Side-chain changes in a nanobody designed against dynein light chain roadblock

The starting design was a 126-residue nanobody, posed with its CDR2 and CDR3 loops across a helix and the neighbouring strands of its target, dynein light chain roadblock from Percomorphaceae. All structures and binding outcomes were computed, and none was measured.

Target sequence: MAEVEETLKRIQAQKGVQGLIIVNSDGIPIRSTLDNTSTVHYAGLIHQLVMKARSTIRDIDPLNDLTFLRLRSKKNEIMIAPDKDYFMIVIQNPSD

Starting nanobody: QVQLVESGGGLVQAGGSLRLSCAASGRTFSIKAMGWFRQAPGKEREIVGAIITMFDLPYYADSVRGRVTISRDYAQNTVYLQMNSLKPEDTAVYYCAALGRLSIEALLNPEEYDYWGQGTQVTVSS

Modelled complex:
């Protein structure tokens, strides 16, 4: 547990990274580098977005599946990678 | 289902630099992280660094922090380990490994990695 938290902070320390969140399939955050309020806010909203994106991909092609979702906005970029029973959210500065 | 081939090992003098490559082939879309591990004679295999591929986010072990860099060539499905300021204690067989799931807990643990290369020898002479 402490090793996981240190690993997250080491990854967060990369230039341009604003936050990392790991969320289970029910939208419940299980790991985060952000404060609790921001974590819950991101997790709930992104969970609903991922579910819709996943269904959209499958409706277009039932043999396909969502693997990565990137949202670029004026203030940041939010990257989401689903993996089986959870998904990982990275918030970073808008670059590349 | 995924094959990994390391290259770039060799003999180098202390203070020198070396760049290792790991070329991935097969179902590379299933790869969620790539790790570099090393094993010196009589020692356990230890992490050198890893990268969470979709986010391009690296991790470096304390023993090498500041001396190594992991980078990727997306077009070639290749991950590099640039090692600088090499020391005799860096002498080891270096392995590339791939992890098929996103797990921070698994990232540092060699037993959790799904695919392994054959290894490349790095020897740092004094």
């Amino acid at each position: 547990m402490a090793e996981v938290e240190e690993t997250l902070k080491r990854i967060q320390a990369q230039k341009g990274v604003q936050g990392l969140i790991i969320v289970n399939s029910d939208g419940i955050p299980i790991r985060s580098t952000l404060d609790n309020t921001s974590t819950v806010h991101y997790a709930g909203l992104i969970h609903q977005l991922v579910m819709k994106a996943r269904s959209t991909i499958r409706d277009i092609d039932p043999l396909n599946d969502l693997t990565f979702l990137r949202l670029r906005s004026k203030k940041n970029e939010i990257m989401i990678a689903p993996d089986k029973d959870y998904f990982m959210i990275v918030i970073q500065n808008p670059s590349d | 289902q995924v094959q990994l081939v390391e290259s770039g090992g060799g003999l180098v003098q202390a203070g020198g630099s070396l760049r290792l490559s790991c070329a991935a082939s097969g179902r590379t879309f299933s790869i969620k992280a790539m790790g570099w591990f090393r094993q010196a004679p009589g020692k356990e295999r230890e992490i050198v660094g890893a990268i969470i591929t979709m986010f391009d986010l690296p991790y470096y072990a304390d023993s090498v922090r500041g001396r190594v860099t992991i980078s990727r060539d997306y077009a070639q499905n290749t991950v590099y380990l640039q090692m600088n300021s090499l020391k005799p204690e860096d002498t080891a067989v270096y392995y590339c490994a791939a992890l098929g799931r996103l797990s921070i807990e698994a990232l540092l643990n060699p037993e959790e990695y799904d695919y392994w290369g054959q290894g490349t020898q790095v020897t740092v002479s004094s």

Residues are numbered sequentially along each chain, without an antibody numbering scheme, and every change was made in the binder. In CDR2, F55 lay on target F68, M79, I80, A81, M88 and V90, flanked by I52, M54 and L57. Binder Y59 rested against T7 and R10 of the target helix, while framework residues Y60 and D62 met R10 with a backbone hydrogen bond and a salt bridge. In CDR3, L102 and S103 made backbone hydrogen bonds to target Y86, and I104 sat against the helix. Each round modified the best design so far, called the baseline.

Round 1 made the CDR3 change I104R, and predicted affinity was much lower. The isoleucine had nestled against target V4, T7 and L8, whereas the variant could not be placed reliably. This largely nonpolar helix face probably offered little to compensate for burying a charge.

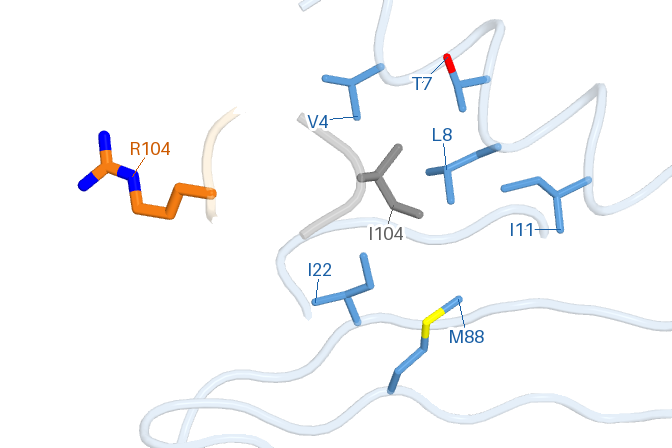
I104R laid onto the earlier pose near target V4, T7 and L8, with the old side chain gray, the new one orange and target residues blue. Here and below, any dashes link polar atoms that lie close in one sampled model; the text counts only contacts that most of the models share.

Round 2 combined I104Y and E105W, giving a much lower predicted affinity. Binder E105 had touched target V4 and formed a salt bridge with R31. No dependable complex emerged. Crowding by the large rings or loss of the charge pair could have been responsible.

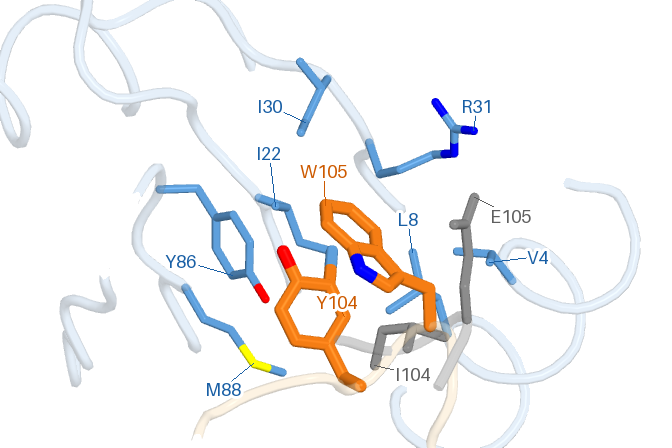
I104Y and E105W with target V4, L8, I22, R31 and Y86.

In round 3, F55R in CDR2 left predicted affinity far lower, and the binding position was uncertain. Phenylalanine had covered the hydrophobic patch around target M79, M88 and V90, a surface likely to suit a flat hydrocarbon ring better than a charged group.

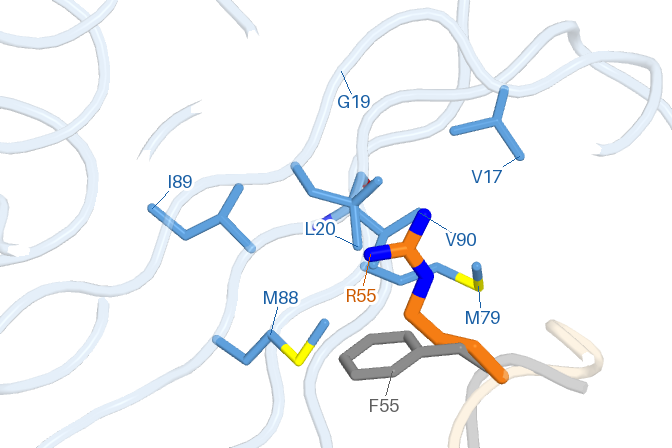
F55R laid onto the earlier pose near target V17, M79, M88 and V90.

Round 4 paired Y59K with R101L, and predicted affinity fell sharply. Binder Y59 had leaned on target T7 and R10, while R101 in CDR3 only grazed D83. Lysine might have been repelled by R10, but without a credible pose the two effects could not be separated.

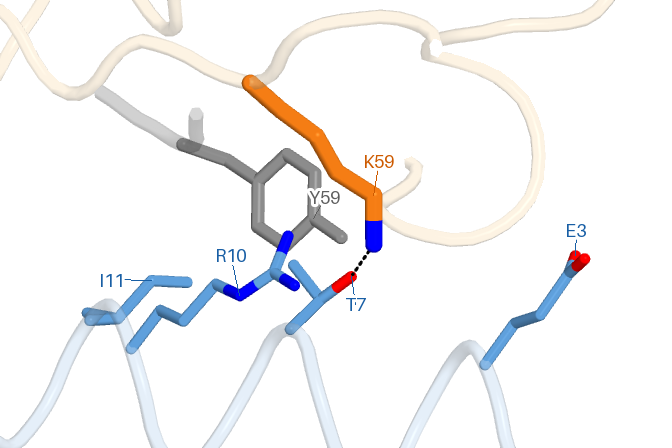
Y59K with target E3, T7, R10 and I11.

With F55W in round 5, predicted affinity was much lower. The modelled complex was unreliable, although the side chain remained aromatic. Tryptophan's larger ring system may not have fitted the space between target F68, M79 and M88.

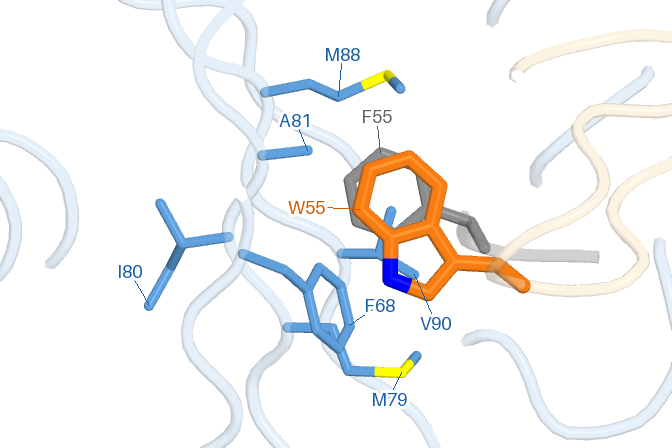
F55W with target F68, M79, A81, M88 and V90.

Round 6 introduced F55I and G100P, and predicted affinity dropped far below the baseline. No clear binding arrangement was found. Isoleucine might have covered less of the hydrophobic patch, while proline could have constrained CDR3 where glycine had just brushed target D83.

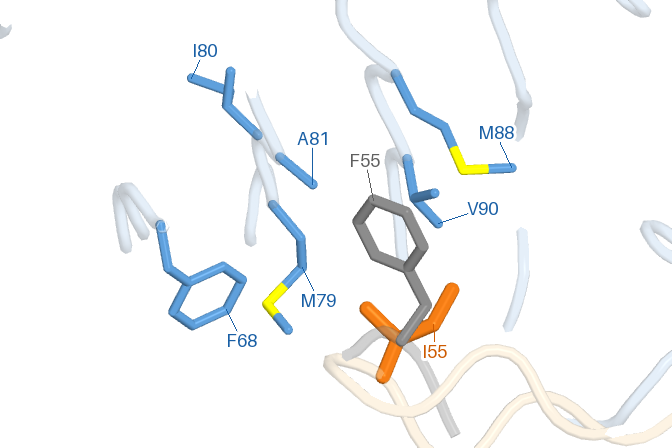
F55I with target F68, M79, A81, M88 and V90.

K32H and F55V, in round 7, gave a far lower predicted affinity. Binder K32 in CDR1 had made only marginal contact with target D83. Valine was probably too short to replace the ring at 55, but the placement was uncertain and neither change was tested alone.

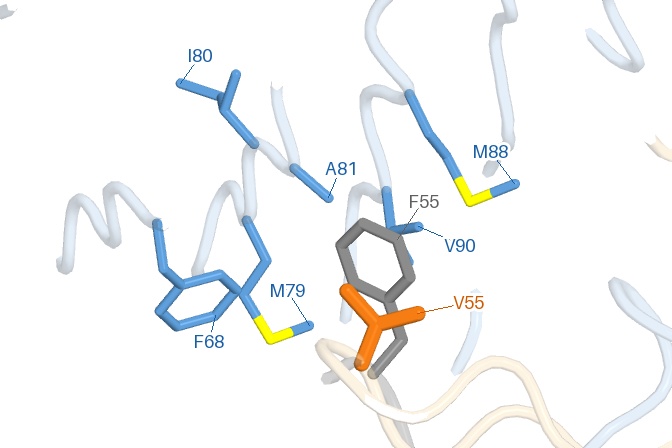
F55V with target F68, M79, A81, M88 and V90.

Round 8 combined Y59H with L107D, and predicted affinity was much lower. Binder L107 in CDR3 had lain at the edge of target T7 and I11, close to the contacts of Y59. Aspartate may have been unwelcome beside that partly nonpolar surface, although histidine could also have contributed. The variant had no trustworthy pose.

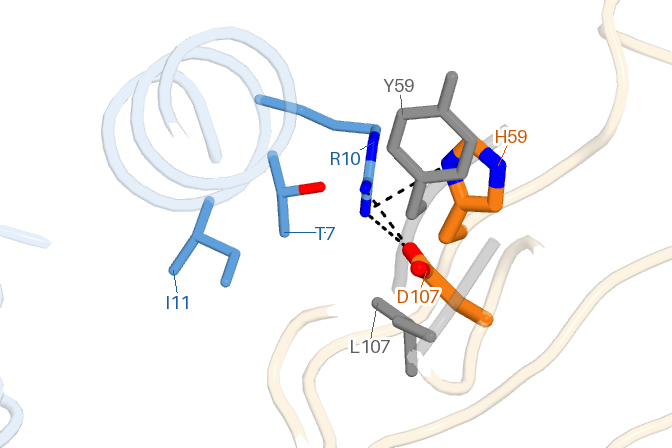
Y59H and L107D with target T7, R10 and I11.

Round 9 tested F55Y, for which predicted affinity was far lower. Adding just a hydroxyl left the complex poorly defined. The target patch apparently lacked either the room or a hydrogen-bonding partner for that oxygen.

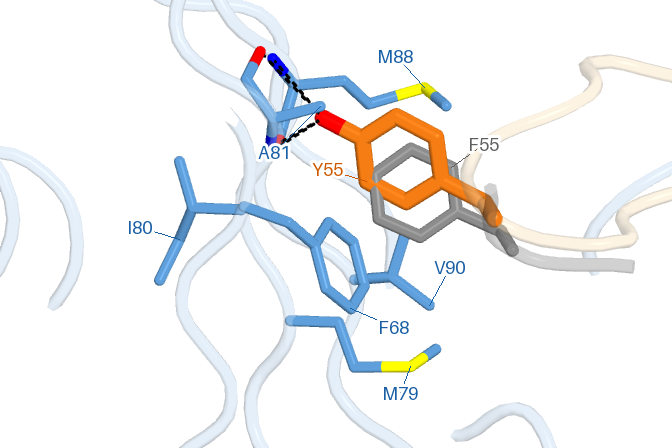
F55Y with target F68, M79, A81, M88 and V90.

Round 10 paired A33I with M54Q, and predicted affinity was higher. Binder M54 had rested on target T67 and F68. Glutamine kept the F68 contact and hydrogen-bonded to the T67 backbone, suggesting that an amide suited this target loop. Position 33 in CDR1 made no lasting target contact in either form, though an indirect contribution remained possible. Both changes entered the baseline.

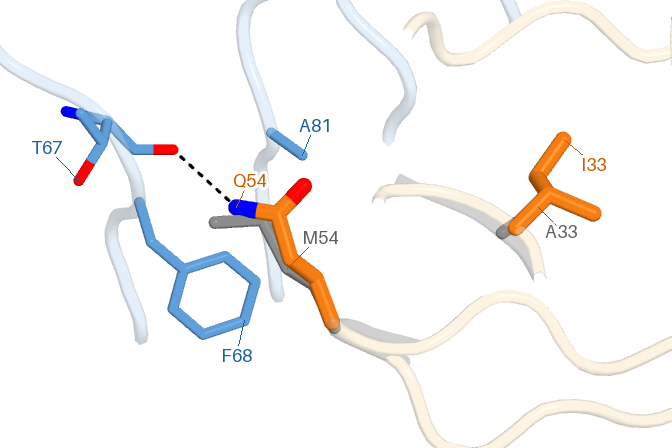
M54Q and A33I with target T67, F68 and A81.

In round 11, Y59K alone made predicted affinity much lower. Lysine still lay against target T7 and R10, but brought a positive charge close to that arginine. Binder Y60 lost its backbone hydrogen bond to R10, and I104 lost contact with target V4. Repulsion plausibly outweighed a new backbone hydrogen bond from binder P58 to target Q14.

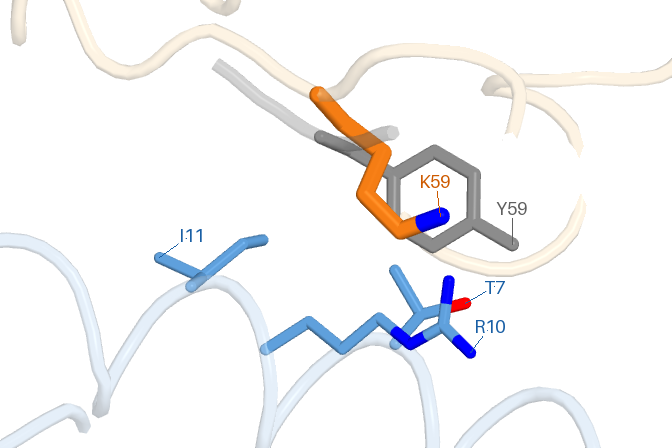
Y59K with target T7, R10 and I11.

Predicted affinity with K32N, in round 12, was lower. Both side chains only skimmed target D83, and binder L102 gained contact with target A81, so the contacts did not explain the decline. A longer-range attraction between lysine and D83 may have been lost.

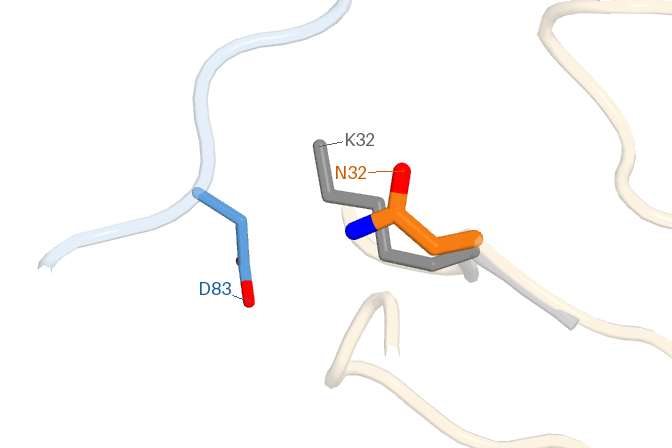
K32N with target D83.

Round 13 made I52E and R101K, and predicted affinity fell steeply. Binder I52 had lightly touched target I11 and M88, and R101 had been at the fringe of D83. The variant could not be positioned with confidence. A carboxylate beside nonpolar residues seemed the likelier cause, since R101K preserved charge, but neither change was isolated.

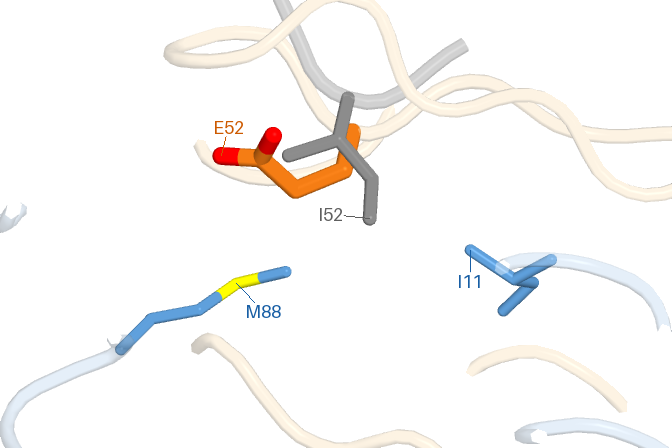
I52E with target I11 and M88.

Round 14 brought F55Y and Y59K together, with a much lower predicted affinity. The binder shifted: Y55 lay against target I11, Q14 and M79 and hydrogen-bonded to Q92, while K59 touched E3 and formed a salt bridge with E6. Binder Q54 exchanged its contacts with target T67 and F68 for R70 and M79, and L57 left V90. The new polar partners apparently did not make up for the original fit.

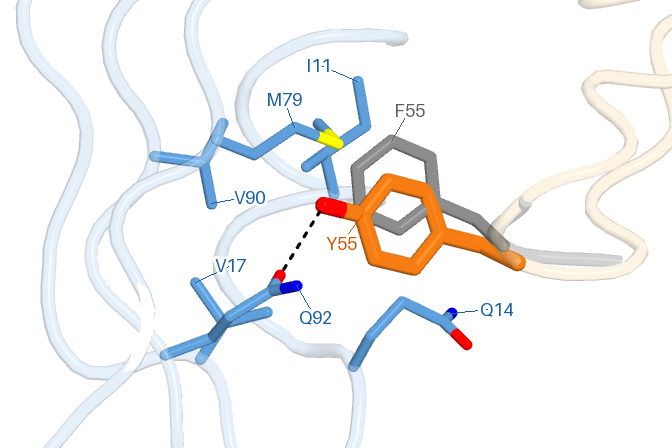
F55Y with target I11, Q14, M79 and Q92, the old binder laid onto the new pose.

In round 15, Y59T left predicted affinity about the same. Threonine made only glancing contact with target R10, I11 and Q14. Binder I104 gained target M88 but lost V4, while P58 and L108 lost their contacts with the target's Q14 and E3. The ring at 59 therefore seemed dispensable, pointing to charge as the problem with lysine. The baseline kept tyrosine.

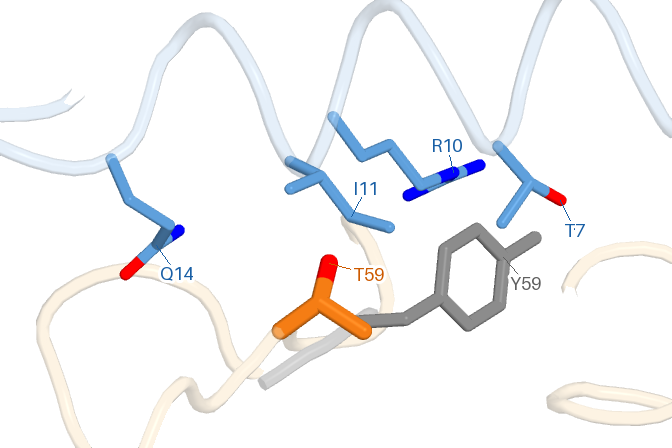
Y59T with target T7, R10, I11 and Q14.

Round 16 combined I52L and T53I in CDR2, and predicted affinity rose. Leucine touched target I11 and M88 as lightly as isoleucine had, and position 53 had no consistent target contact before or after. Elsewhere, binder I104 gained contact with target M88. A subtle adjustment of the loops was possible, but the contacts did not single out either change. Both were carried forward.

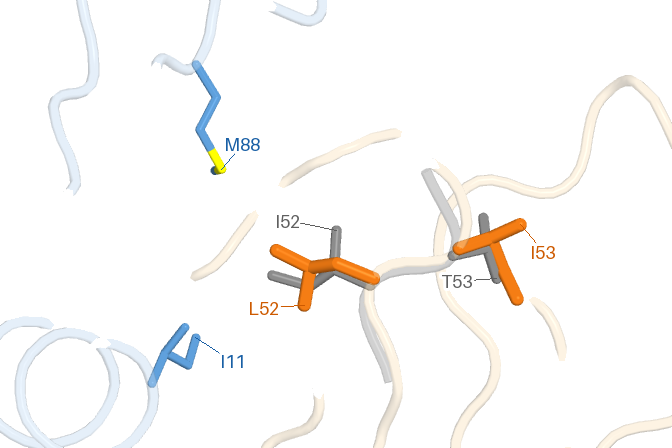
I52L and T53I with target I11 and M88.

L102N in CDR3, tested in round 17, lowered predicted affinity. Leucine had pressed against target D83 and M88 while its backbone hydrogen-bonded to D83 and Y86. Asparagine retained only the bond to D83, and binder Y59 lost contact with target I11. The nonpolar side chain may have helped hold the backbone in place.

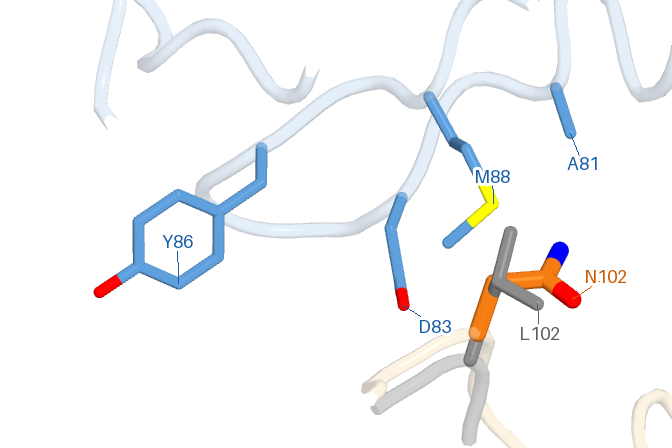
L102N with target A81, D83, Y86 and M88.

Round 18 made S103R, and predicted affinity was higher. Position 103 kept its backbone hydrogen bond to target Y86. The new contacts came from binder R101, which settled against target D83 and K84 and formed a salt bridge with D83, while I104 and E105 lost contact with target V4. The benefit thus appeared indirect, perhaps through repositioning of CDR3. This variant became the baseline.

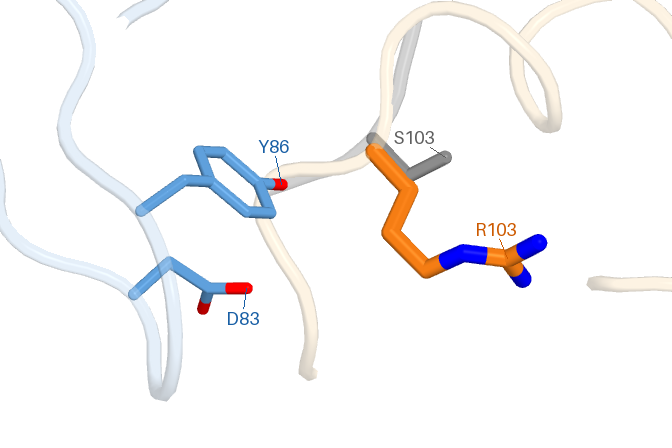
S103R with target D83 and Y86.

Round 19 paired Q54F with the reversion R103S, and predicted affinity was lower. Phenylalanine touched target F68 but could not hydrogen-bond to the T67 backbone. Serine made no steady target contact, and binder R101 no longer lay against target D83, although K32 gained a salt bridge to it. The reversion undid an earlier gain, so the share due to Q54F was uncertain, and neither change was kept.

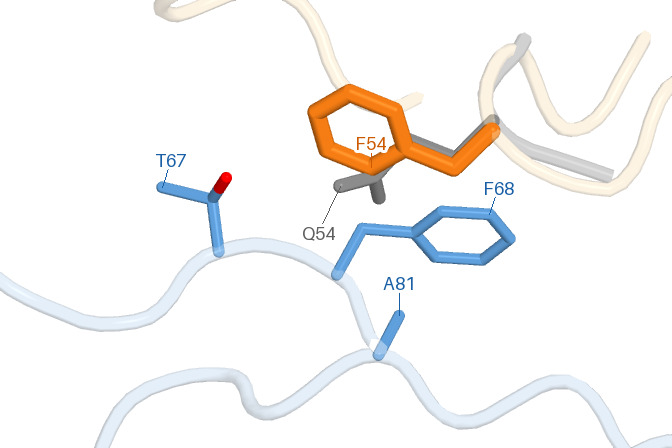
Q54F with target T67, F68 and A81.

The best design overall came from round 18 and carried A33I, I52L, T53I, M54Q and S103R. Its interface was modelled with confidence, and its predicted affinity was much higher than that of the starting design.

Final nanobody: QVQLVESGGGLVQAGGSLRLSCAASGRTFSIKIMGWFRQAPGKEREIVGAILIQFDLPYYADSVRGRVTISRDYAQNTVYLQMNSLKPEDTAVYYCAALGRLRIEALLNPEEYDYWGQGTQVTVSS

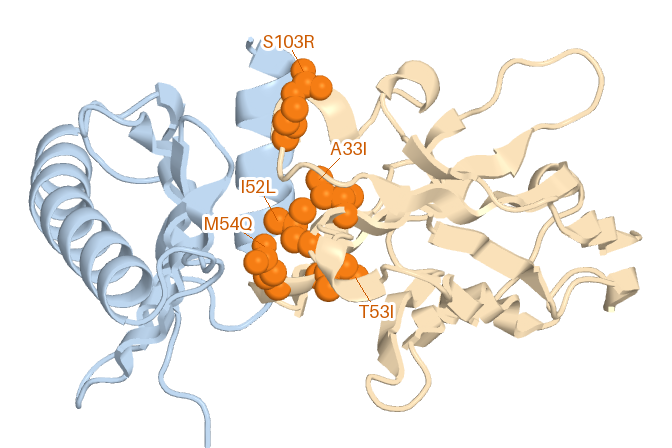
The whole final complex, with the target pale blue, the binder pale orange and the side chains that differ from the start as orange spheres.

The predictions favored a hydrophobic centre bordered by hydrogen bonds and salt bridges. Phenylalanine at binder position 55 suited the patch formed by target F68, M79, A81, M88 and V90. Arginine, tryptophan and tyrosine each gave much lower predicted affinity there, as did isoleucine and valine alongside other changes. Aliphatic side chains were favored around it: I104 against target T7, L8, I22 and M88, L102 against D83 and M88, and leucine or isoleucine at 52.

At the edges, the predictions favored glutamine at binder position 54 reaching the target T67 backbone, introduced together with I33, and arginine at 103, which accompanied the salt bridge from binder R101 to target D83. Lysine was preferred to asparagine at 32. Position 59 accepted neutral tyrosine or threonine, and the best design retained the untested interactions of binder Y60 and D62 with target R10. The predictions argued against lysine at 59 beside R10, a small polar residue at 102, and charge on the nonpolar surfaces facing positions 55 and 104.